A phenylalanine on a helix near the N-terminus is the most distinctive residue at this site on the target, a bacterial DnaD domain-containing protein. The binder is an antibody Fv. All structures and outcomes here are computational predictions, and none has been tested in the laboratory.

Target sequence: MFFSVEFICSVGIPLSEIAITELGEFCNTFGSELIIEAVNRAIDENAPKWRYIRSILVSWEKKRVKTINDVAALDSQFEISK

Starting design: VH: EVQLQQSGTVLARPGASVKMSCEASGYTLADHALHWLKKRPGQGLEWIGTINPEYSFISYNQRFKGKAKLTAVTSTSTAYMELSSLTNEDSAVYYCTRPADIPPYSVSFGYWGQGTTLTVSS VL: DIQMTQTTSSLSASLGDRVTISCRASQDISKYLTWYQQKPDGTVKLLIYYTSNLYSGVPSRFSGSGSGTDYSLTISNLEQEDVANYFCQQAYGLPLTFGGGTKLEIK

Modelled complex:
Amino acid sequence: MFFSVEFICSVGIPLSEIAITELGEFCNTFGSELIIEAVNRAIDENAPKWRYIRSILVSWEKKRVKTINDVAALDSQFEISK
Amino acid sequence: EVQLQQSGTVLARPGASVKMSCEASGYTLADHALHWLKKRPGQGLEWIGTINPEYSFISYNQRFKGKAKLTAVTSTSTAYMELSSLTNEDSAVYYCTRPADIPPYSVSFGYWGQGTTLTVSS
Amino acid sequence: DIQMTQTTSSLSASLGDRVTISCRASQDISKYLTWYQQKPDGTVKLLIYYTSNLYSGVPSRFSGSGSGTDYSLTISNLEQEDVANYFCQQAYGLPLTFGGGTKLEIK
Repeated sequence: MFFSVEFICSVGIPLSEIAITELGEFCNTFGSELIIEAVNRAIDENAPKWRYIRSILVSWEKKRVKTINDVAALDSQFEISK
Repeated sequence: EVQLQQSGTVLARPGASVKMSCEASGYTLADHALHWLKKRPGQGLEWIGTINPEYSFISYNQRFKGKAKLTAVTSTSTAYMELSSLTNEDSAVYYCTRPADIPPYSVSFGYWGQGTTLTVSS
Repeated sequence: DIQMTQTTSSLSASLGDRVTISCRASQDISKYLTWYQQKPDGTVKLLIYYTSNLYSGVPSRFSGSGSGTDYSLTISNLEQEDVANYFCQQAYGLPLTFGGGTKLEIK
């Protein structure tokens, strides 16, 4: 958790002071594995920006994601509902 | 004192693969992202990608996907870049770099290797 | 990709002069602009980050300014050791991109 701000910035995604504060709040909810997954998804969608990462984290918080397995379950449900 | 020591000059033929190294000292390699850059004469630097060994995170510039492969061996404090299917366009100086320890939080490179020169010729 | 342009490829000035090196981005980069110095021996030093913040150990005769798409590095009281290539980098988005550089010579 201590390295989430440093991780995101070190891989080339800038964080404003407001973004750092918001990330700190998300770190109360999510572990580093989930933060990294959100970053990977943003990069895969060609949207490596805090705003896009934040939208993923907000969605997961709303759906009460706790672990990476919860994300996998959500992905499976999305594929089924198509 | 943070140092990045890169491997020596490489001469290669078209179609070959090469693997160059970047040995870190003065800090723990796993704790920081490491970036790779390409410099061709008369052109600005190009960003190849980054690796964060602690989180097994790798991100590539789209232009280098399939060309470059980044790895790291934390037990020997050494990062590697492999370039495949070499052409004359791959002749360049390649740098490994590490972000400076600065606020605000964005990437500026504070530590640079000395560069590895790759020459691809028939 | 964000293009970074340094239209002046070389610049010649005298000891003690004040010079300004320009860097332009193809879109707004919100002051996420970094300046580097590369000496003739190939060593690279970080000079300025976030447009105007002086990196540790950099002489105060170096300064940076700008916003939006237009940024500048200013070197006051030029010294012989300032003979180098100066290039900018945007830190706003991926891929990270760099200016082509401005070579400074002293006459």

Binder residues carry H: or L: for the heavy or light chain and are numbered sequentially along each chain. Target residues have no prefix.

That phenylalanine, Phe7, meets H:Asn52, H:Tyr55 and H:Phe57 of CDR-H2 in the starting design, which serves as the initial lead. CDR-H1 and CDR-H3 lie against Ser10, and the light chain covers loop residues Gly12, Pro14, Pro48 and Lys49.

The mutant with serine in place of L:Tyr32 and threonine in place of L:Tyr92 is predicted to behave as a compromised binder. In the current lead, L:Tyr32 of CDR-L1 rests on Pro14, and the backbone of L:Tyr92 in CDR-L3 hydrogen-bonds to Lys49. The mutant cannot be placed reliably on the target. Aromatic rings stack well on proline, which serine cannot do, though either mutation could be responsible.

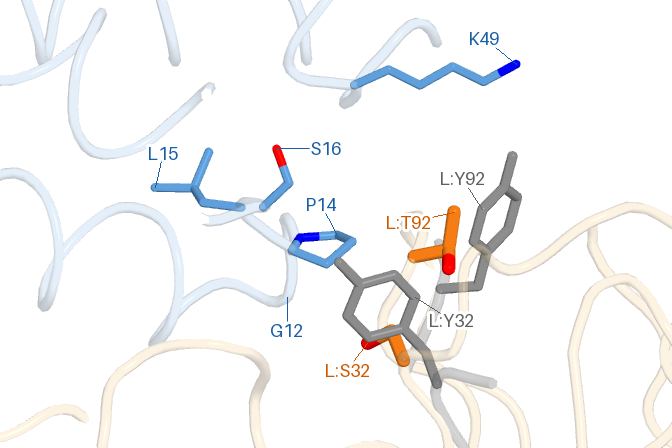
Serine replacing L:Tyr32 and threonine replacing L:Tyr92 near Pro14 and Lys49, with old side chains gray, new ones orange and target residues blue. These views use one predicted model apiece and draw its polar contacts as dashes; the text follows the consensus of the predictions, so the two can differ.

The way I see it, arginine in place of H:His32 with glycine in place of L:Ala91 is a predicted gain for binding. The CDR-H1 histidine has no consistent contact, while the arginine just reaches Glu6, whose charge it complements. Glycine grazes Gly12 and Pro14 as alanine does. Meanwhile H:Tyr105 loses its packing on Ile20, and H:Val107 on Ser10. These contacts do not really explain the gain, but both mutations enter the current lead.

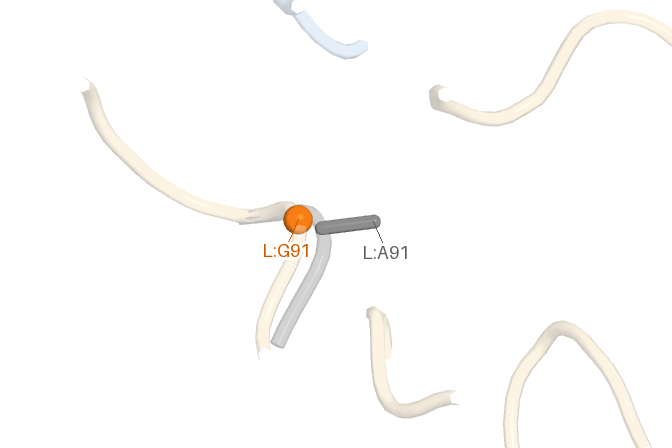
Glycine replacing L:Ala91, with no target residue close enough to draw.

With phenylalanine in place of H:His35 and tryptophan in place of L:Leu94, predicted binding comes out far weaker than for the current lead. The histidine hydrogen-bonds to the Ser10 backbone and leans on Val11, while the leucine fits against Gly12 and Pro48. No dependable complex emerges for the mutant. Phenylalanine cannot supply that hydrogen bond, and tryptophan may be too large for the leucine's space.

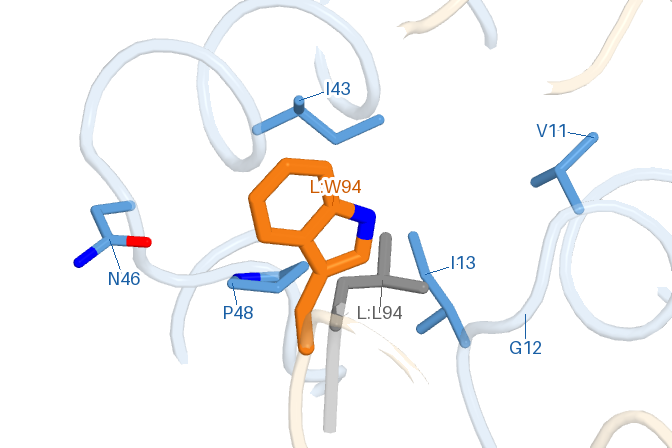
Tryptophan replacing L:Leu94, overlaid on the earlier design's pose near Gly12, Ile43 and Pro48.

In the presence of histidine in place of H:Arg32 and proline in place of H:Val107, modelled binding appears greatly diminished. The lead's arginine skims Glu6 and its CDR-H3 valine lies on Gly12, but the mutant's position is uncertain. Since the starting design docks with this histidine, I suspect the proline, which restricts the backbone and removes an amide hydrogen. It is not tested alone, however.

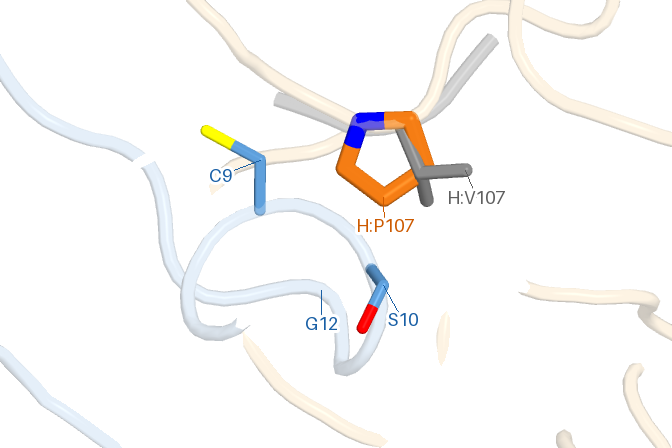
Proline replacing H:Val107 beside Cys9, Ser10 and Gly12.

The mutant with asparagine in place of L:Gly91 is expected to behave as a severely compromised binder. Glycine makes only glancing contact with Gly12 and Pro14, yet this one mutation leaves the binding mode unresolved. Both glycine and alanine are accommodated here, which suggests a cramped spot in CDR-L3 that suits a small side chain with no polar group.

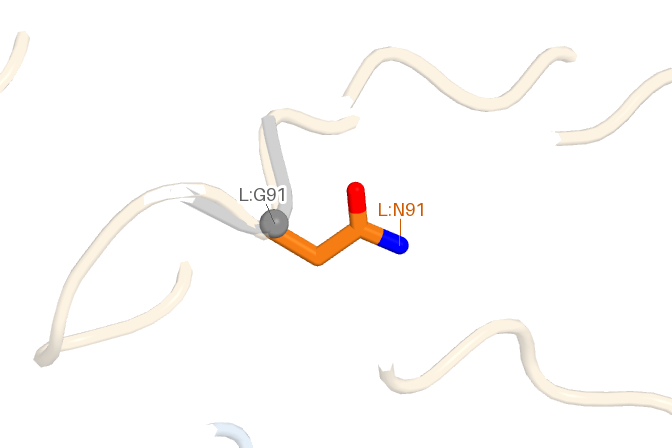
Asparagine replacing L:Gly91, with no target residue within drawing range.

I read aspartate in place of H:Ser56 with serine in place of L:Gly91 as a large predicted loss for binding. H:Ser56 in CDR-H2 has no lasting target contact and the glycine has very little, so lost contacts do not account for the mutant's failure to settle. The result fits a dislike of polar groups at L:91, but the added negative charge could also be the cause.

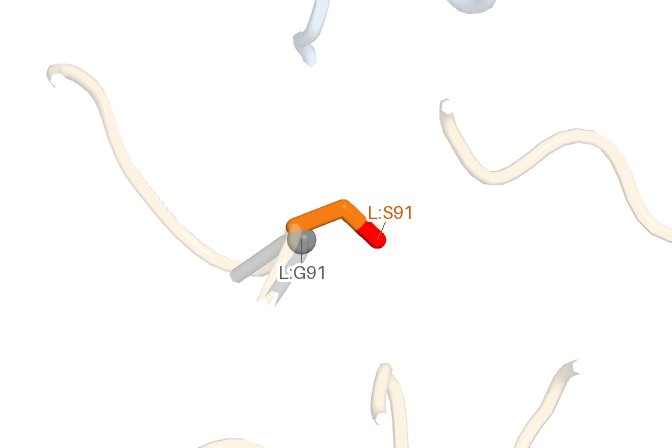
Serine replacing L:Gly91, overlaid on the earlier design's pose, with no target residue near enough to show.

With histidine in place of H:Pro99 and tryptophan in place of H:Pro104, computed binding comes out much weaker than for the current lead. These CDR-H3 prolines sit against the target helix, H:Pro99 on Ser10 and H:Pro104 on Val5 and Cys9. The mutant has no trustworthy placement. Two bulky aromatic rings may crowd the helix or reshape the loop, and their effects cannot be separated.

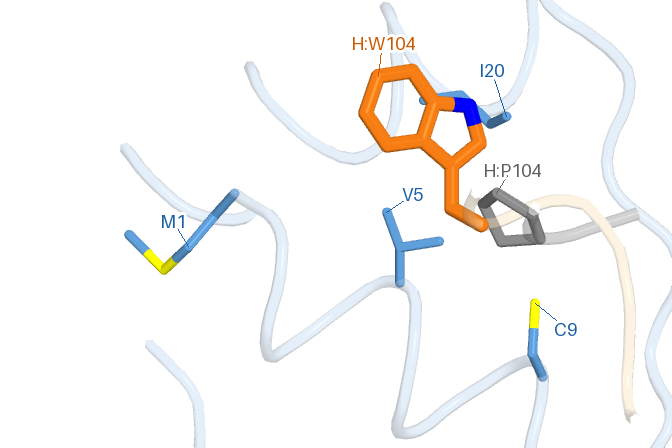
Tryptophan replacing H:Pro104 near Met1, Val5, Cys9 and Ile20.

In the presence of alanine in place of L:Leu96, predicted binding appears sharply diminished. The leucine only brushes Gly12, yet the alanine mutant finds no clear way to dock. This CDR-L3 position typically lies where the heavy and light chains meet, so its hydrophobic bulk probably supports the surrounding binding loops.

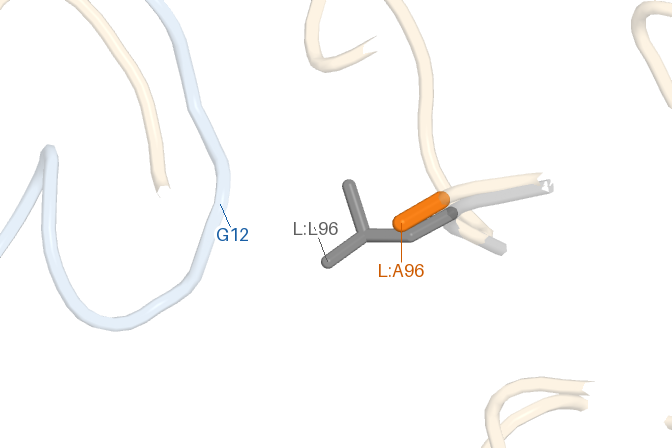
Alanine replacing L:Leu96 near Gly12.

The mutant with asparagine in place of H:Phe57 and lysine in place of L:Tyr92 is modelled as a badly compromised binder. H:Phe57 lies across Phe7, Val11, Val39, Asn40 and Ile43, and L:Tyr92 now packs on Lys49 as well as bonding to it through the backbone. The mutant's orientation is undetermined. Asparagine is a poor cover for a largely hydrophobic patch, and lysine brings a like charge toward Lys49, so both mutations are plausible causes.

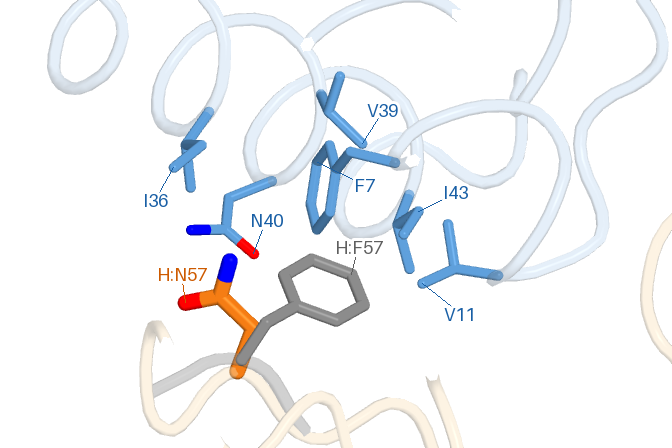
Asparagine replacing H:Phe57, overlaid on the earlier design's pose among Phe7, Val11, Val39, Asn40 and Ile43.

As I see it, lysine in place of H:Ser59 with isoleucine in place of L:Leu96 is a gain for predicted binding. The CDR-H2 serine scarcely reaches Ile43. Lysine lays its long chain against Asn40 and Ile43, hydrogen-bonds to Asn40 and forms a salt bridge with Asp44. Isoleucine gives up the leucine's faint touch on Gly12 but keeps its bulk. The new contacts point toward the lysine, although no mutant isolates it. Both mutations are carried into the current lead.

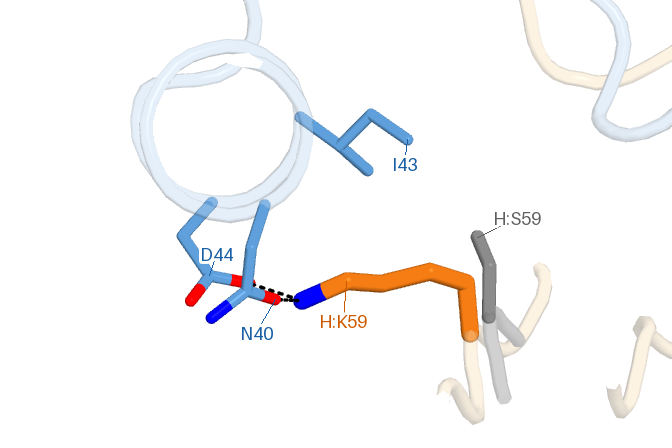
Lysine replacing H:Ser59 beside Asn40, Ile43 and Asp44.

With leucine in place of L:Tyr32 and glutamine in place of L:Tyr92, expected binding comes out far below that of the current lead. In this lead, L:Tyr32 stacks on Pro14 and hydrogen-bonds to the backbone of Leu15 and Ser16, while L:Tyr92 holds Lys49. The mutant yields no credible complex. Leucine is hydrophobic but has neither the flat ring nor the hydroxyl, and glutamine offers Lys49 less surface to lie on. Either could matter.

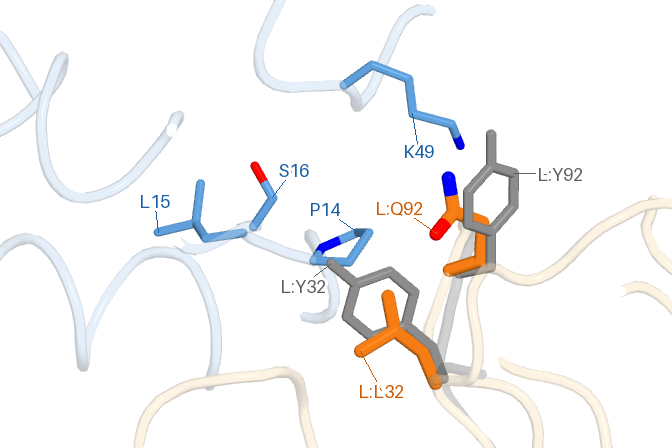
Leucine replacing L:Tyr32 and glutamine replacing L:Tyr92, overlaid on the earlier design's pose near Pro14, Leu15, Ser16 and Lys49.

In the presence of aspartate in place of H:Pro104 and phenylalanine in place of H:Tyr105, computed binding appears strongly diminished. The proline covers Val5 and Cys9, and the tyrosine pairs with Leu15 backbone to backbone. The mutant's docking is ambiguous. Phenylalanine could in principle keep that bond, so my suspicion, unconfirmed, falls on putting a charge against a nonpolar surface.

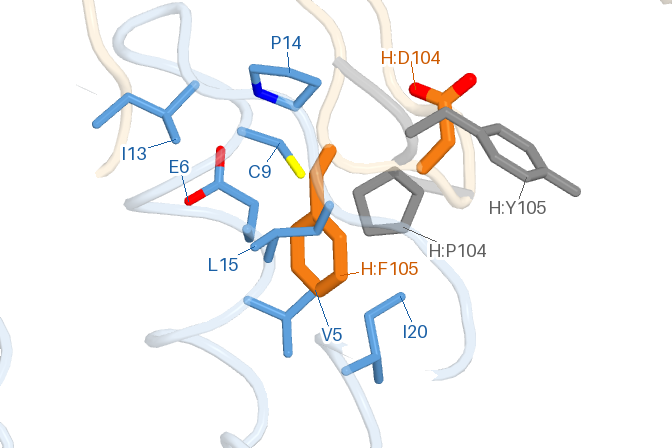
Aspartate replacing H:Pro104 and phenylalanine replacing H:Tyr105, overlaid on the earlier design's pose near Val5, Cys9, Leu15 and Ile20.

The mutant with glutamate in place of H:Tyr55 and leucine in place of H:Lys59 is predicted to be a heavily compromised binder. The tyrosine nestles among Phe3, Phe7 and Ile36, and the lysine engages Asn40, Ile43 and Asp44. The mutant adopts no convincing position. Both mutations look mismatched, since glutamate brings charge to a hydrophobic cluster and leucine cannot make the lysine's polar bonds.

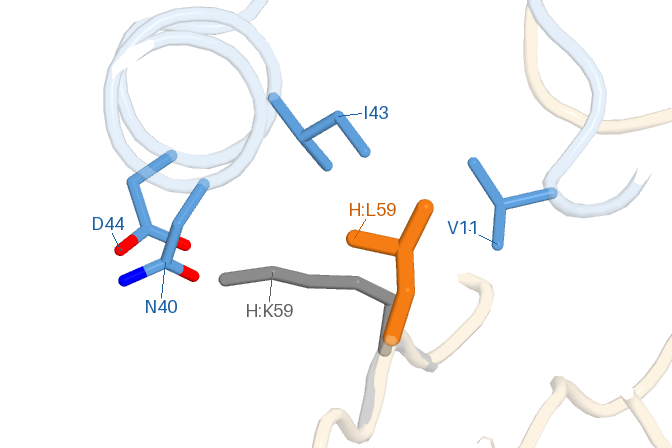
Leucine replacing H:Lys59, overlaid on the earlier design's pose near Asn40, Ile43 and Asp44.

To my eye, tryptophan in place of L:Tyr92 with valine in place of L:Gly93 is a major loss for modelled binding. The tyrosine packs against Lys49 and bonds to it through its backbone, and the glycine lightly touches the same residue. The mutant's fit cannot be established. Extra bulk at either position, or the loss of glycine's flexibility, may displace this stretch of CDR-L3.

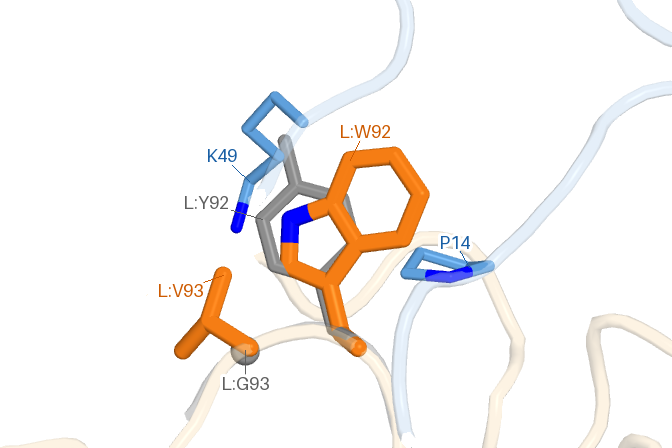
Tryptophan replacing L:Tyr92 and valine replacing L:Gly93, overlaid on the earlier design's pose near Pro14 and Lys49.

With glutamine in place of H:Pro99 and methionine in place of H:Val107, predicted binding comes out about equal to that of the current lead. Glutamine keeps the contact with Ser10 and adds Glu6. Methionine packs on Val11 instead of Gly12 and preserves the backbone hydrogen bond that the valine makes with Cys9 in this lead.

Elsewhere, H:Pro104 gains Ile20, H:Tyr105 gains Glu17 and L:Tyr32 packs on Leu15. However, H:Ala33 leaves Ser10, and H:His35 loses both its hydrogen bond and its contact with Val11. The gains and losses seem to cancel, and neither mutation is kept.

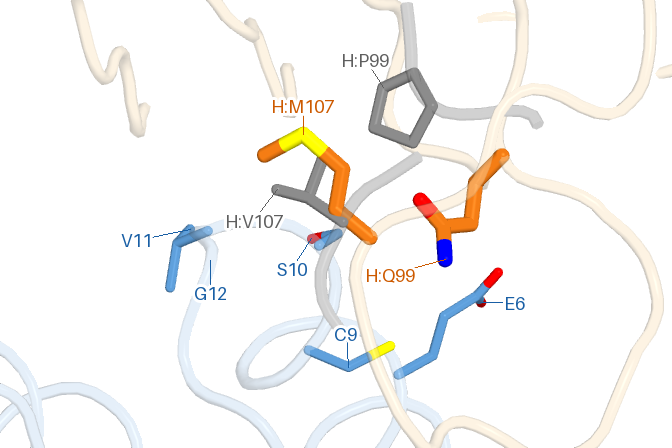
Glutamine replacing H:Pro99 and methionine replacing H:Val107 near Glu6, Cys9, Ser10, Val11 and Gly12.

In the presence of tyrosine in place of H:Asn52, predicted binding appears greatly enhanced. Asparagine touches only Phe7. Tyrosine packs on both Phe7 and Glu6 and hydrogen-bonds to Glu6, while H:Thr50 loses its contact with Val11. The gain belongs to this single mutation, probably because a ring tipped with a hydroxyl suits an aromatic residue next to an acidic one. This mutant becomes the current lead.

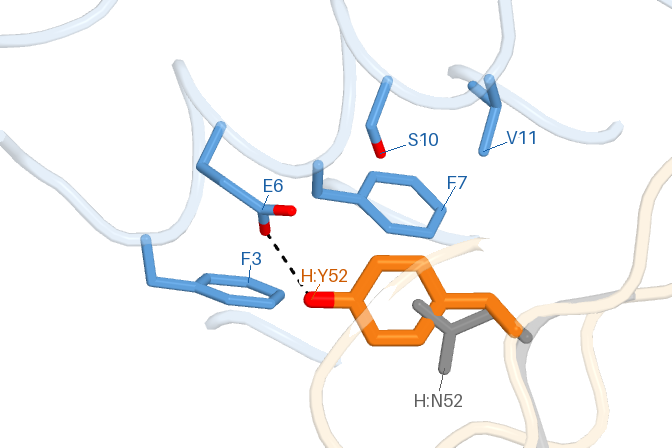
Tyrosine replacing H:Asn52 near Phe3, Glu6, Phe7, Ser10 and Val11.

That lead is the best design overall, with a confidently modelled interface and far stronger predicted binding than the start. It carries the mutations to H:Arg32, H:Tyr52, H:Lys59, L:Gly91 and L:Ile96.

Final design: VH: EVQLQQSGTVLARPGASVKMSCEASGYTLADRALHWLKKRPGQGLEWIGTIYPEYSFIKYNQRFKGKAKLTAVTSTSTAYMELSSLTNEDSAVYYCTRPADIPPYSVSFGYWGQGTTLTVSS VL: DIQMTQTTSSLSASLGDRVTISCRASQDISKYLTWYQQKPDGTVKLLIYYTSNLYSGVPSRFSGSGSGTDYSLTISNLEQEDVANYFCQQGYGLPITFGGGTKLEIK

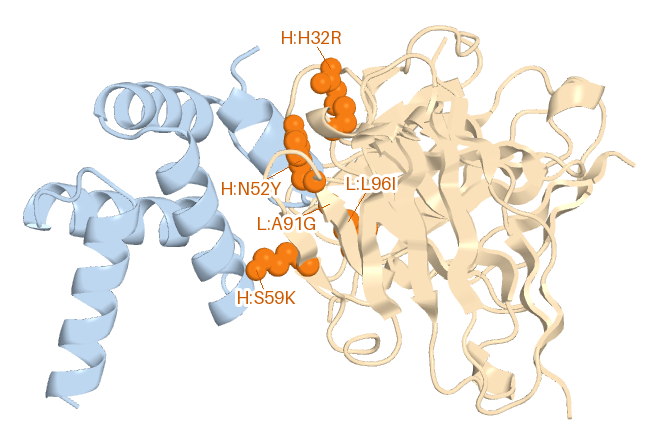
The whole final complex, with the target pale blue, the binder pale orange and side chains that differ from the start as orange spheres.

For this target, the predictions favor aromatic cover over the hydrophobic helical surface, with polar partners at its edges. That means tyrosine at H:52 for Phe7 and Glu6, tyrosine at H:55 for Phe3 and Ile36, phenylalanine at H:57 for the patch around Val11 and Ile43, and lysine at H:59 for Asn40 and Asp44. They also favor keeping H:His35 on the Ser10 backbone, compact H:Pro104 on Val5 and Cys9, and the backbone of H:Tyr105 paired with Leu15. H:99 and H:107 have some latitude, accepting glutamine and methionine together.

On the light chain, the predictions favor tyrosines at L:32 and L:92 for Pro14 and Lys49, leucine at L:94, a minimal residue at L:91 and a bulky aliphatic one at L:96. They argue against asparagine at L:91 and alanine at L:96, even though both positions hardly meet the target. More tentatively, because the evidence comes from paired mutations, they disfavor polar or charged side chains on the hydrophobic patches, proline at H:107, and tryptophan at H:104, L:92 or L:94.